Designing a minibinder against a PsbP C-terminal domain-containing protein

The target was a PsbP C-terminal domain-containing protein from Bacillota, possibly represented here by a single domain. Its binding site spanned a set of strands and the neighbouring helices and loops, mixing aromatic and aliphatic side chains with charged ones.

Target sequence: MFKRFLEGLFLLCLIAGGFYWYSSSYNLTPNTALFALATADDQHYSDYALEFTCPDGWQVSKEEVEGKEILHHVTYIDPGGRSHGFVQIWAASKPLEKFLKESLNSPADVDLVKNLNMKPCQLGTKEGYLVSYERSAKDQVVAKEFFFVRDKCIYRISLFVKEGNWSENDEEVFNELVSSLTVKY

Starting binder, 66 residues: MLTEEERRRRRFLNSEYYYYAFLVKRARELRESGRFTPEARAELEEIAENPFIDPEVREEALEVLR

Backbone model:
Amino acid sequence: MFKRFLEGLFLLCLIAGGFYWYSSSYNLTPNTALFALATADDQHYSDYALEFTCPDGWQVSKEEVEGKEILHHVTYIDPGGRSHGFVQIWAASKPLEKFLKESLNSPADVDLVKNLNMKPCQLGTKEGYLVSYERSAKDQVVAKEFFFVRDKCIYRISLFVKEGNWSENDEEVFNELVSSLTVKY
Amino acid sequence: MLTEEERRRRRFLNSEYYYYAFLVKRARELRESGRFTPEARAELEEIAENPFIDPEVREEALEVLR
Repeated sequence: MFKRFLEGLFLLCLIAGGFYWYSSSYNLTPNTALFALATADDQHYSDYALEFTCPDGWQVSKEEVEGKEILHHVTYIDPGGRSHGFVQIWAASKPLEKFLKESLNSPADVDLVKNLNMKPCQLGTKEGYLVSYERSAKDQVVAKEFFFVRDKCIYRISLFVKEGNWSENDEEVFNELVSSLTVKY
Repeated sequence: MLTEEERRRRRFLNSEYYYYAFLVKRARELRESGRFTPEARAELEEIAENPFIDPEVREEALEVLR
């Protein structure tokens, strides 16, 4: 009898401990529970070139970036710093597949990239290429990017997740970023 | 200084380039507005010393630190 009670109590402690560890490692922000509630509300970003929806509370900003090929860049960052990414518009000087093959075969820092995969893919109404990889420099980052073409421009949507595991929520965020992207340019 | 081809080659799969470029820009804004905390300085020093970060981003970080 007492042994069965202790076994039940031990199992309850394991479940509670697992939940606490999971919650504590999910996001290092002090508002983990509040963040979960806040992610129920999405926000819309819009400028003269594009619009899309990202999770509520993310910082979203158009940034000036180096490179003649990059016509437009919008950065988004999750408040905890776990996730970040961007939408970019590139001037297209060649077909998308050739652009990607040439860009992905760059020798610089390629030894920090693992599991690089490129495949044709349709996400919602957009037909393009899905690119995924892991990059391990100071931090380990898991990356998923989608590339498609409109009106002689290449659109790049990227999501990067730090310190490791691409979750179902990350997949949902990425898919919403891609599906909600509307080009105006 | 990096050429346009070198920038593209270094940055296309460097997922963190734009992240650190953004952080250095924020640090400059904090510096210019008088809100540059010791924590912000420490973070920027870490960026400037990291050999995995783009050399032009590291040079900009050093500029803000001066």

At the start, the binder's first helix lay against target Glu69, Phe99 and Ser103. The following loop placed binder Phe12 and Leu13 among hydrophobic target residues, including Trp90, Leu104 and Val113, while the second helix laid aromatic side chains across the target's strands.

All structures and binding effects described here were computed predictions, not laboratory measurements. Each round altered the best design so far, called the baseline, and was compared with it.

1. Binder glutamate 4 was changed to proline and arginine 8 to leucine, both in the first helix. Glu4 had touched target Gly67 and hydrogen-bonded to the Lys68 backbone; Arg8 had met target Phe99, salt-bridged to Glu69 and hydrogen-bonded to Ser103. Predicted affinity increased, and both changes entered the baseline. Pro4 rested against target Glu66 and Leu8 against Ile70 and Trp90, while binder Arg9 took over the bonds to Glu69 and Ser103. The pair probably added hydrophobic contact without sacrificing those polar links, though neither change was tested alone.

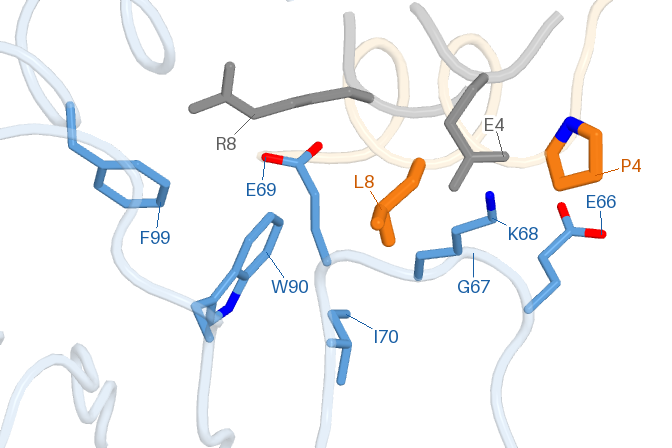
Arginine 8 to leucine and glutamate 4 to proline, with old side chains gray, new ones orange, and target residues, including Glu66, Ile70 and Trp90, blue. Throughout, dashed lines are the polar contacts of just the one model drawn; the text goes by what most predictions agree on, which may be fewer bonds.

2. In the binder's third helix, glutamate 46, which had no lasting target contact in the baseline, was changed to aspartate. Predicted affinity stayed about the same, and the baseline was retained. Asp46 also found no steady partner, so shortening this acidic side chain apparently mattered little.

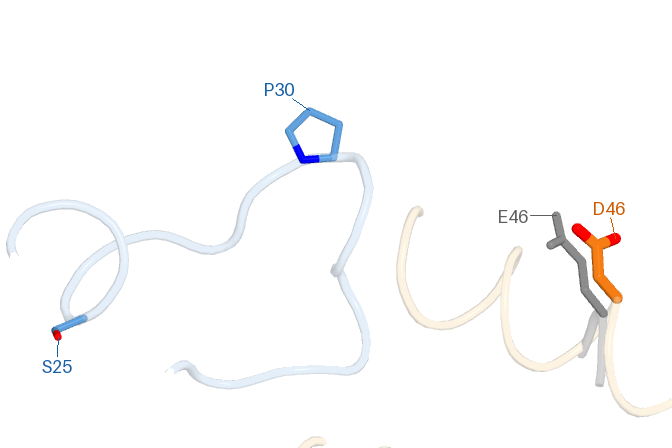
Glutamate 46 to aspartate, with target Ser25 and Pro30.

3. Binder phenylalanine 22 was changed to tyrosine in the second helix, and valine 57 to isoleucine in the fourth. Phe22 had lain against target Glu63, Thr75 and Ile77; Val57 had no stable contact. The pair increased predicted affinity and was carried forward. Tyr22 stayed against Glu63 and Ile77 and added a hydrogen bond to target Gln59, while Ile57 remained off the interface. The new hydroxyl offered a plausible explanation, but an effect of Ile57 within the binder could not be excluded.

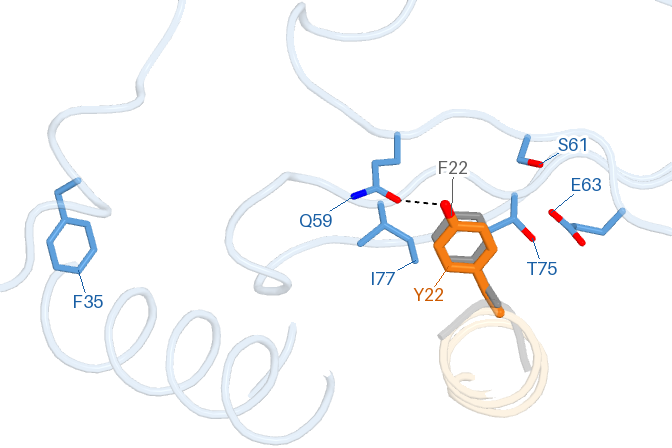
Phenylalanine 22 to tyrosine, with target Gln59, Glu63, Thr75 and Ile77.

4. Tyrosine 19, in the binder's second helix, was changed to leucine. It had contacted target Ile77, His84 and Lys162, hydrogen-bonding to the lysine. Predicted affinity decreased sharply, and the change was dropped. Leu19 kept Ile77 and His84 but lost Lys162, and the binder shifted, giving up several first-helix contacts. Leucine probably lacked the reach and polar tip that this spot favored.

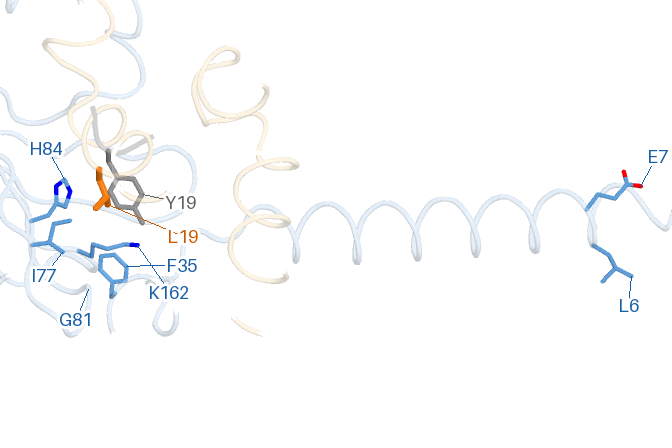
Tyrosine 19 to leucine, with target Ile77, His84 and Lys162.

5. Two binder loop residues changed, leucine 13 to asparagine and threonine 37 to aspartate. Leu13 had nestled among target Leu104, Pro107, Val113 and Tyr133, whereas Thr37 had no regular partner. A large decrease in predicted affinity left the baseline in place. The variant could not be positioned reliably on the target. Putting a polar amide into a hydrophobic pocket was the likelier cause, although Asp37 may have contributed.

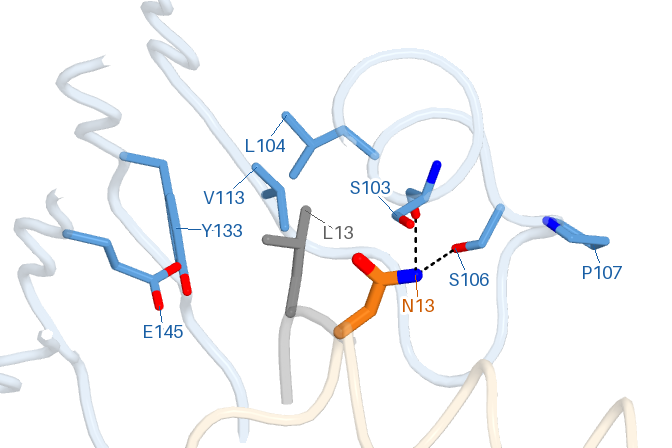
Leucine 13 to asparagine, with target Leu104, Pro107, Val113 and Tyr133.

6. Binder arginine 9 was changed to isoleucine and, in the third helix, alanine 40 to tryptophan. Arg9 had salt-bridged to target Glu69, touched Phe99, and hydrogen-bonded to Ser103 and, through its backbone, Ser106; Ala40 had no steady contact. Predicted affinity decreased greatly, so neither change was kept. In a shifted complex, Ile9 only grazed Ser106 and Trp40 found no partner. Losing arginine's charge and hydrogen bonding probably hurt, though the bulky tryptophan was not assessed separately.

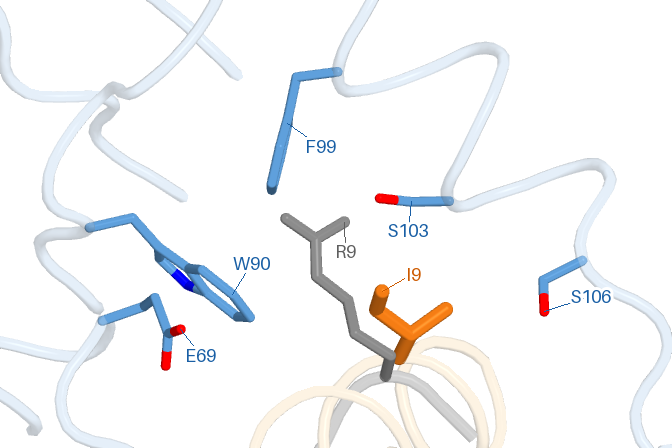
Arginine 9 to isoleucine, with target Glu69, Phe99, Ser103 and Ser106.

7. Binder leucine 8, which had rested on target Ile70 and Trp90, was changed to histidine. The result was a steep decrease in predicted affinity, and leucine stayed. His8 hydrogen-bonded to target Glu69 and Ser103 and touched Trp90 and Phe99, but left Ile70. The binder moved, and its Pro4 and Arg7 lost their links to target Glu66. The new polar bonds apparently could not replace leucine's nonpolar fit.

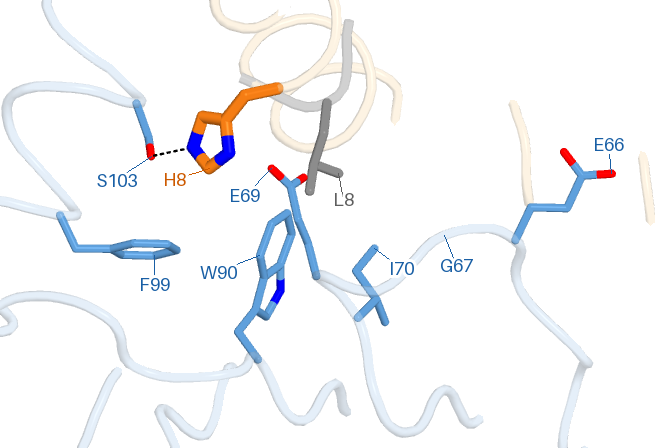
Leucine 8 to histidine, with target Glu69, Ile70, Trp90 and Ser103.

8. This round changed binder arginine 10 to tryptophan in the first helix and glutamate 43 to aspartate in the third. Arg10 had lain against target Ala108, sharing a backbone-to-backbone hydrogen bond; Glu43 had no consistent contact at this stage. Predicted affinity decreased markedly, and the pair was discarded. No dependable arrangement of the complex emerged, so the contacts could not reveal which change was responsible.

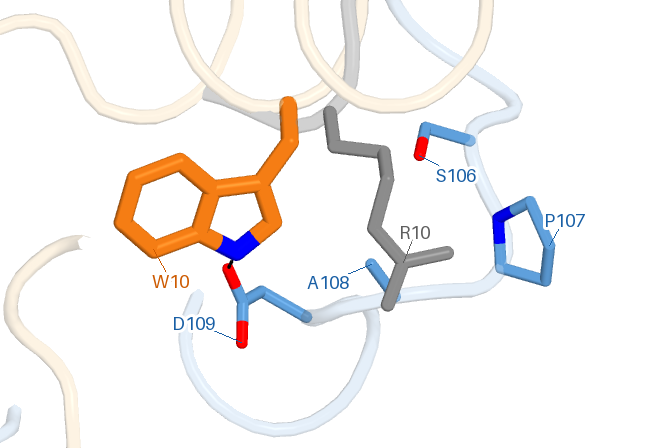
Arginine 10 to tryptophan, with target Pro107, Ala108 and Asp109.

9. Binder proline 4 was changed to histidine and tyrosine 19 to serine. Pro4 had touched target Glu66, and Tyr19 had spanned Ile77, His84 and Lys162. There was a large decrease in predicted affinity, and the baseline stood. The variant's placement was too uncertain to assign contacts. Serine was probably too short to do tyrosine's work, in keeping with round 4, but His4 might also have cost something.

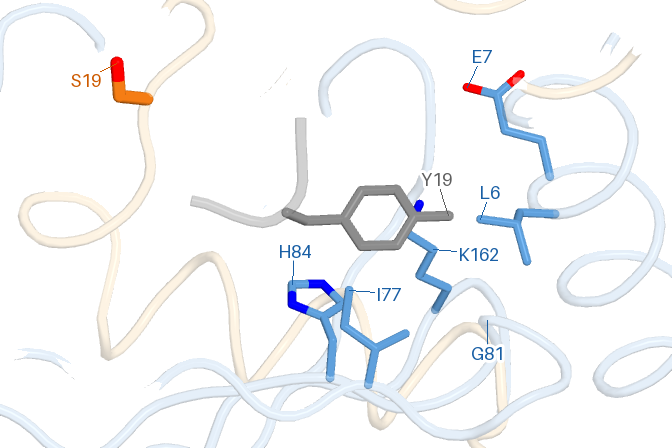
Tyrosine 19 to serine, overlaid on the baseline's position, with target Ile77, His84 and Lys162.

10. Binder arginine 7 was changed to tryptophan in the first helix, and tyrosine 20 to arginine in the second. Arg7 had formed a salt bridge with target Glu66, while Tyr20 had only brushed Asp139 and Lys162. Predicted affinity decreased strongly, and both changes were set aside. Neither new residue held a target contact, and binder Pro4 and Arg11 also lost interactions with Glu66. A loosened hold on that loop may have contributed, alongside any cost of replacing Tyr20.

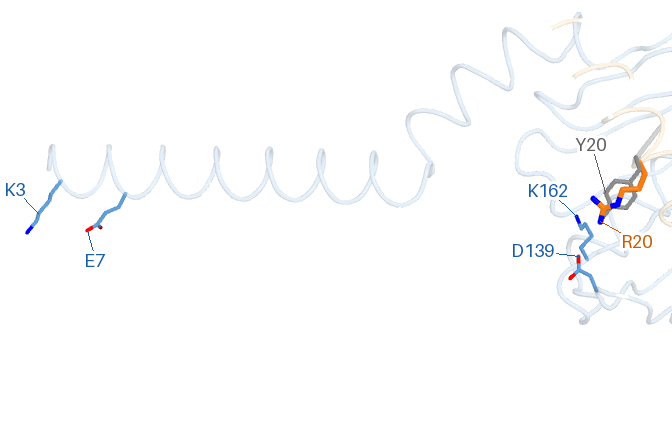
Tyrosine 20 to arginine, with target Asp139 and Lys162.

11. Binder leucine 8 was changed back to arginine, and tyrosine 19 to phenylalanine. Leu8 had contacted target Ile70 and Trp90; Tyr19 had met Ile77 and His84 and hydrogen-bonded to Lys162. Together they greatly decreased predicted affinity and were not adopted. Arg8 lay against target Gly67 and Glu69, and binder Arg9 lost its bond to Ser103. Phe19 kept tyrosine's neighbours and added target Phe35 and Gly81, but lacked the hydrogen bond. The missing leucine, the missing hydroxyl or both could have explained the loss.

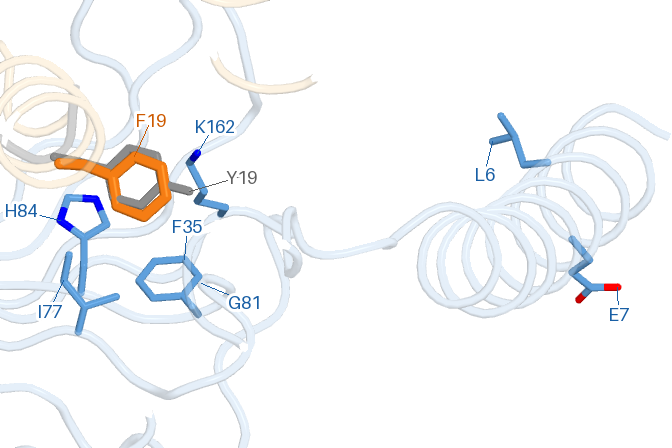
Tyrosine 19 to phenylalanine, with target Phe35, Ile77, His84 and Lys162.

12. Binder tyrosine 20, in glancing contact with target Asp139 and Lys162, was changed to glutamate. Predicted affinity decreased, so tyrosine remained. Glu20 had no steady partner; elsewhere, binder Arg11 and Glu16 gained hydrogen bonds while Pro4 and Glu5 lost links to the target. Local contacts did not explain the result. Since variants carrying either charge here fared poorly, the ring may have helped indirectly.

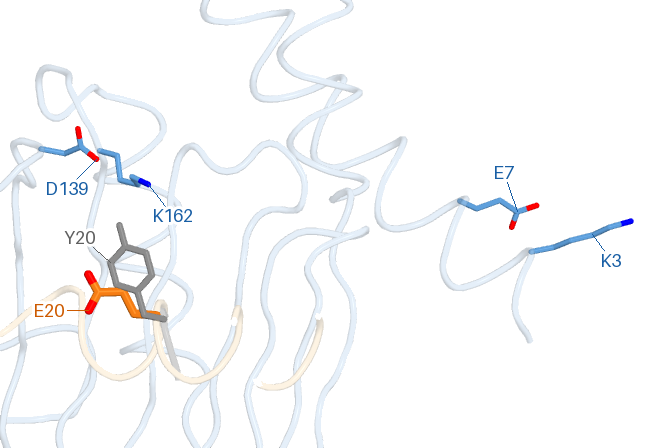
Tyrosine 20 to glutamate, with target Asp139 and Lys162.

13. Binder arginine 10 was changed to threonine and, in the adjoining loop, asparagine 14 to tryptophan. Arg10 had engaged target Ala108, and Asn14 had hydrogen-bonded to Arg135. Predicted affinity decreased by a wide margin, leaving the baseline unchanged. Thr10 merely skimmed target Ser106, Ala108 and Asp109, while Trp14 hydrogen-bonded to Asp109 and touched Leu112 and Arg135. The binder shifted and lost first-helix contacts, suggesting that accommodating the pair disturbed the wider fit.

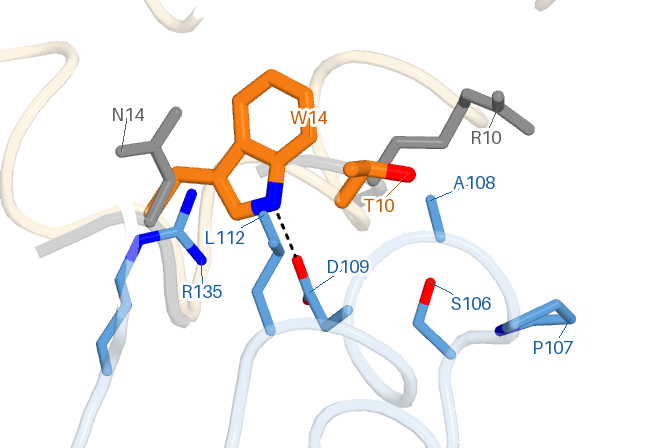
Asparagine 14 to tryptophan and arginine 10 to threonine, with target Ala108, Asp109, Leu112 and Arg135.

14. In the binder's second helix, arginine 26, which had lightly touched target Gln59, was changed to lysine. Predicted affinity increased, making this variant the baseline. Lys26 only brushed target Leu34 and Ala38, but binder Tyr22 gained contact with Thr75, and binder Glu56 no longer sat near the similarly charged target Glu66. The benefit may have been indirect, since lysine's own contacts hardly explained it.

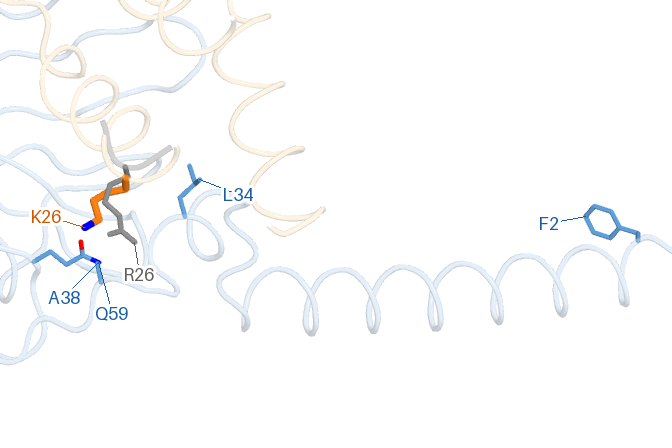
Arginine 26 to lysine, with target Leu34, Ala38 and Gln59.

15. Binder alanine 21 was changed to lysine in the second helix, and phenylalanine 52 to tyrosine in a loop. Ala21 had no lasting contact, while Phe52 had leaned on target Ala137 and Lys138. Predicted affinity was essentially unchanged, and neither was retained. Lys21 stayed off the interface and Tyr52 kept both neighbours, which probably explained the tolerance, although binder Asn14 lost its hydrogen bond to target Arg135.

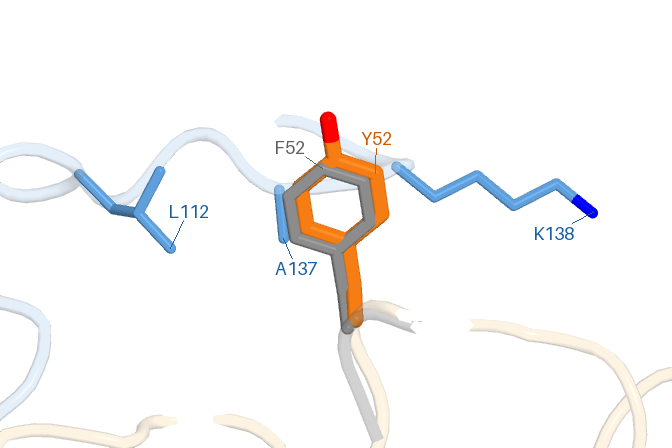
Phenylalanine 52 to tyrosine, with target Leu112, Ala137 and Lys138.

16. Binder phenylalanine 52, lying against target Ala137 and Lys138, was changed to tyrosine on its own. Predicted affinity held roughly level, and the baseline kept phenylalanine. Tyr52 preserved those contacts and also reached target Leu112, but formed no hydrogen bond with the target. Either ring apparently served here.

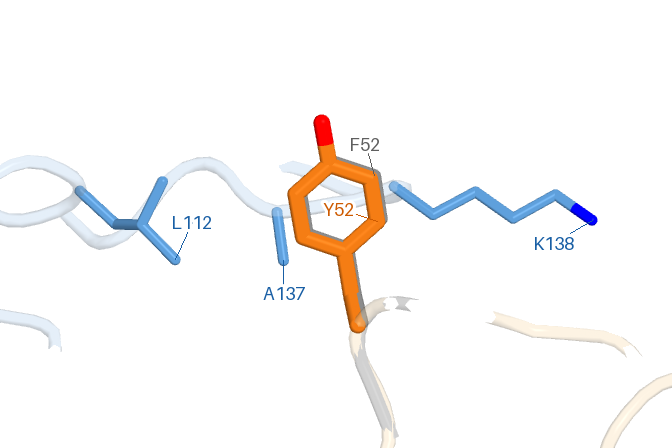
Phenylalanine 52 to tyrosine as a single change, with target Leu112, Ala137 and Lys138.

17. Binder leucine 23, in the second helix, was changed to isoleucine, and phenylalanine 52 to glycine. Leu23 had contacted target Leu34 and Phe35, and Phe52 had covered Ala137 and Lys138. A decrease in predicted affinity ruled out the pair. Ile23 made no steady contact, Gly52 scarcely reached Ala137, and binder Leu30 and Arg35 parted from target Leu37. Reduced nonpolar contact was the likely cause, but it could not be assigned to one position.

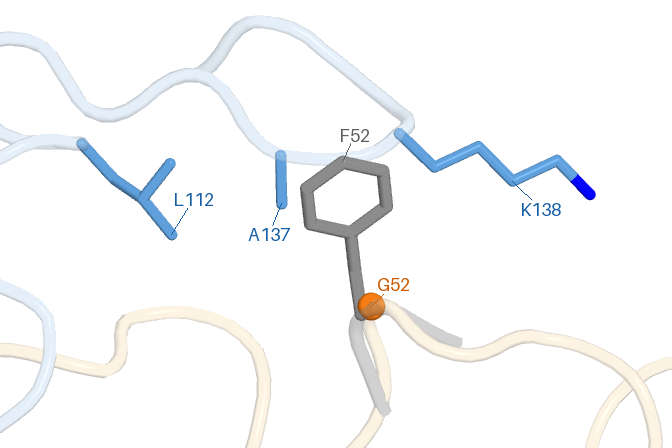
Phenylalanine 52 to glycine, with target Leu112, Ala137 and Lys138.

The best design came from round 14. It carried glutamate 4 to proline, arginine 8 to leucine, phenylalanine 22 to tyrosine, arginine 26 to lysine and valine 57 to isoleucine. Its predicted affinity was far above that of the starting binder, and its interface was modelled with confidence.

Final sequence: MLTPEERLRRRFLNSEYYYYAYLVKKARELRESGRFTPEARAELEEIAENPFIDPEIREEALEVLR

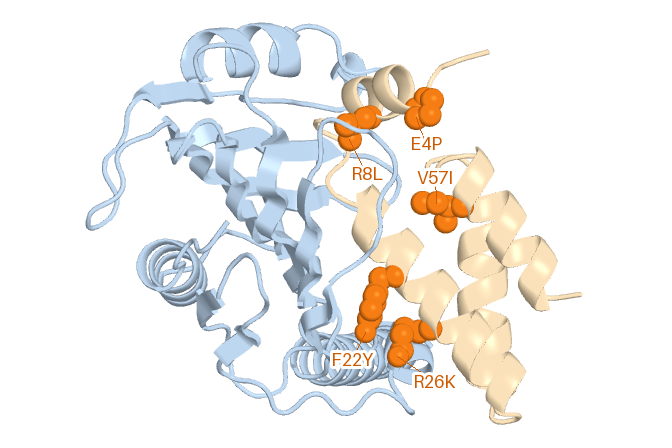
The whole final complex, with the target pale blue, the binder pale orange, and side chains that differ from the start as orange spheres.

The predictions favored a hydrophobic centre, with binder Leu8 against target Ile70 and Trp90, Phe12 among target Trp90, Phe99 and Phe147, and Leu13 beside target Leu104 and Val113. Phe12 was never varied, so its role was inferred from contacts alone. Around this centre, the favored design paired binder Arg7 and Arg11 with target Glu66, Arg9 with target Glu69, and Asn14 and Glu16 with target Arg135.

Across the strands, the predictions favored aromatic rings with polar tips: binder Tyr19 reaching target Lys162 and, less certainly, Tyr22 reaching target Gln59. They also preferred lysine to arginine at binder position 26 and tyrosine to glutamate at 20, while accepting either phenylalanine or tyrosine at 52. The clearest things to avoid were histidine at 8 and leucine at 19. Paired changes also cautioned against a polar residue at 13, tryptophan at 14, replacing the arginines at 7, 9 and 10, and stripping nonpolar contact from 23 and 52.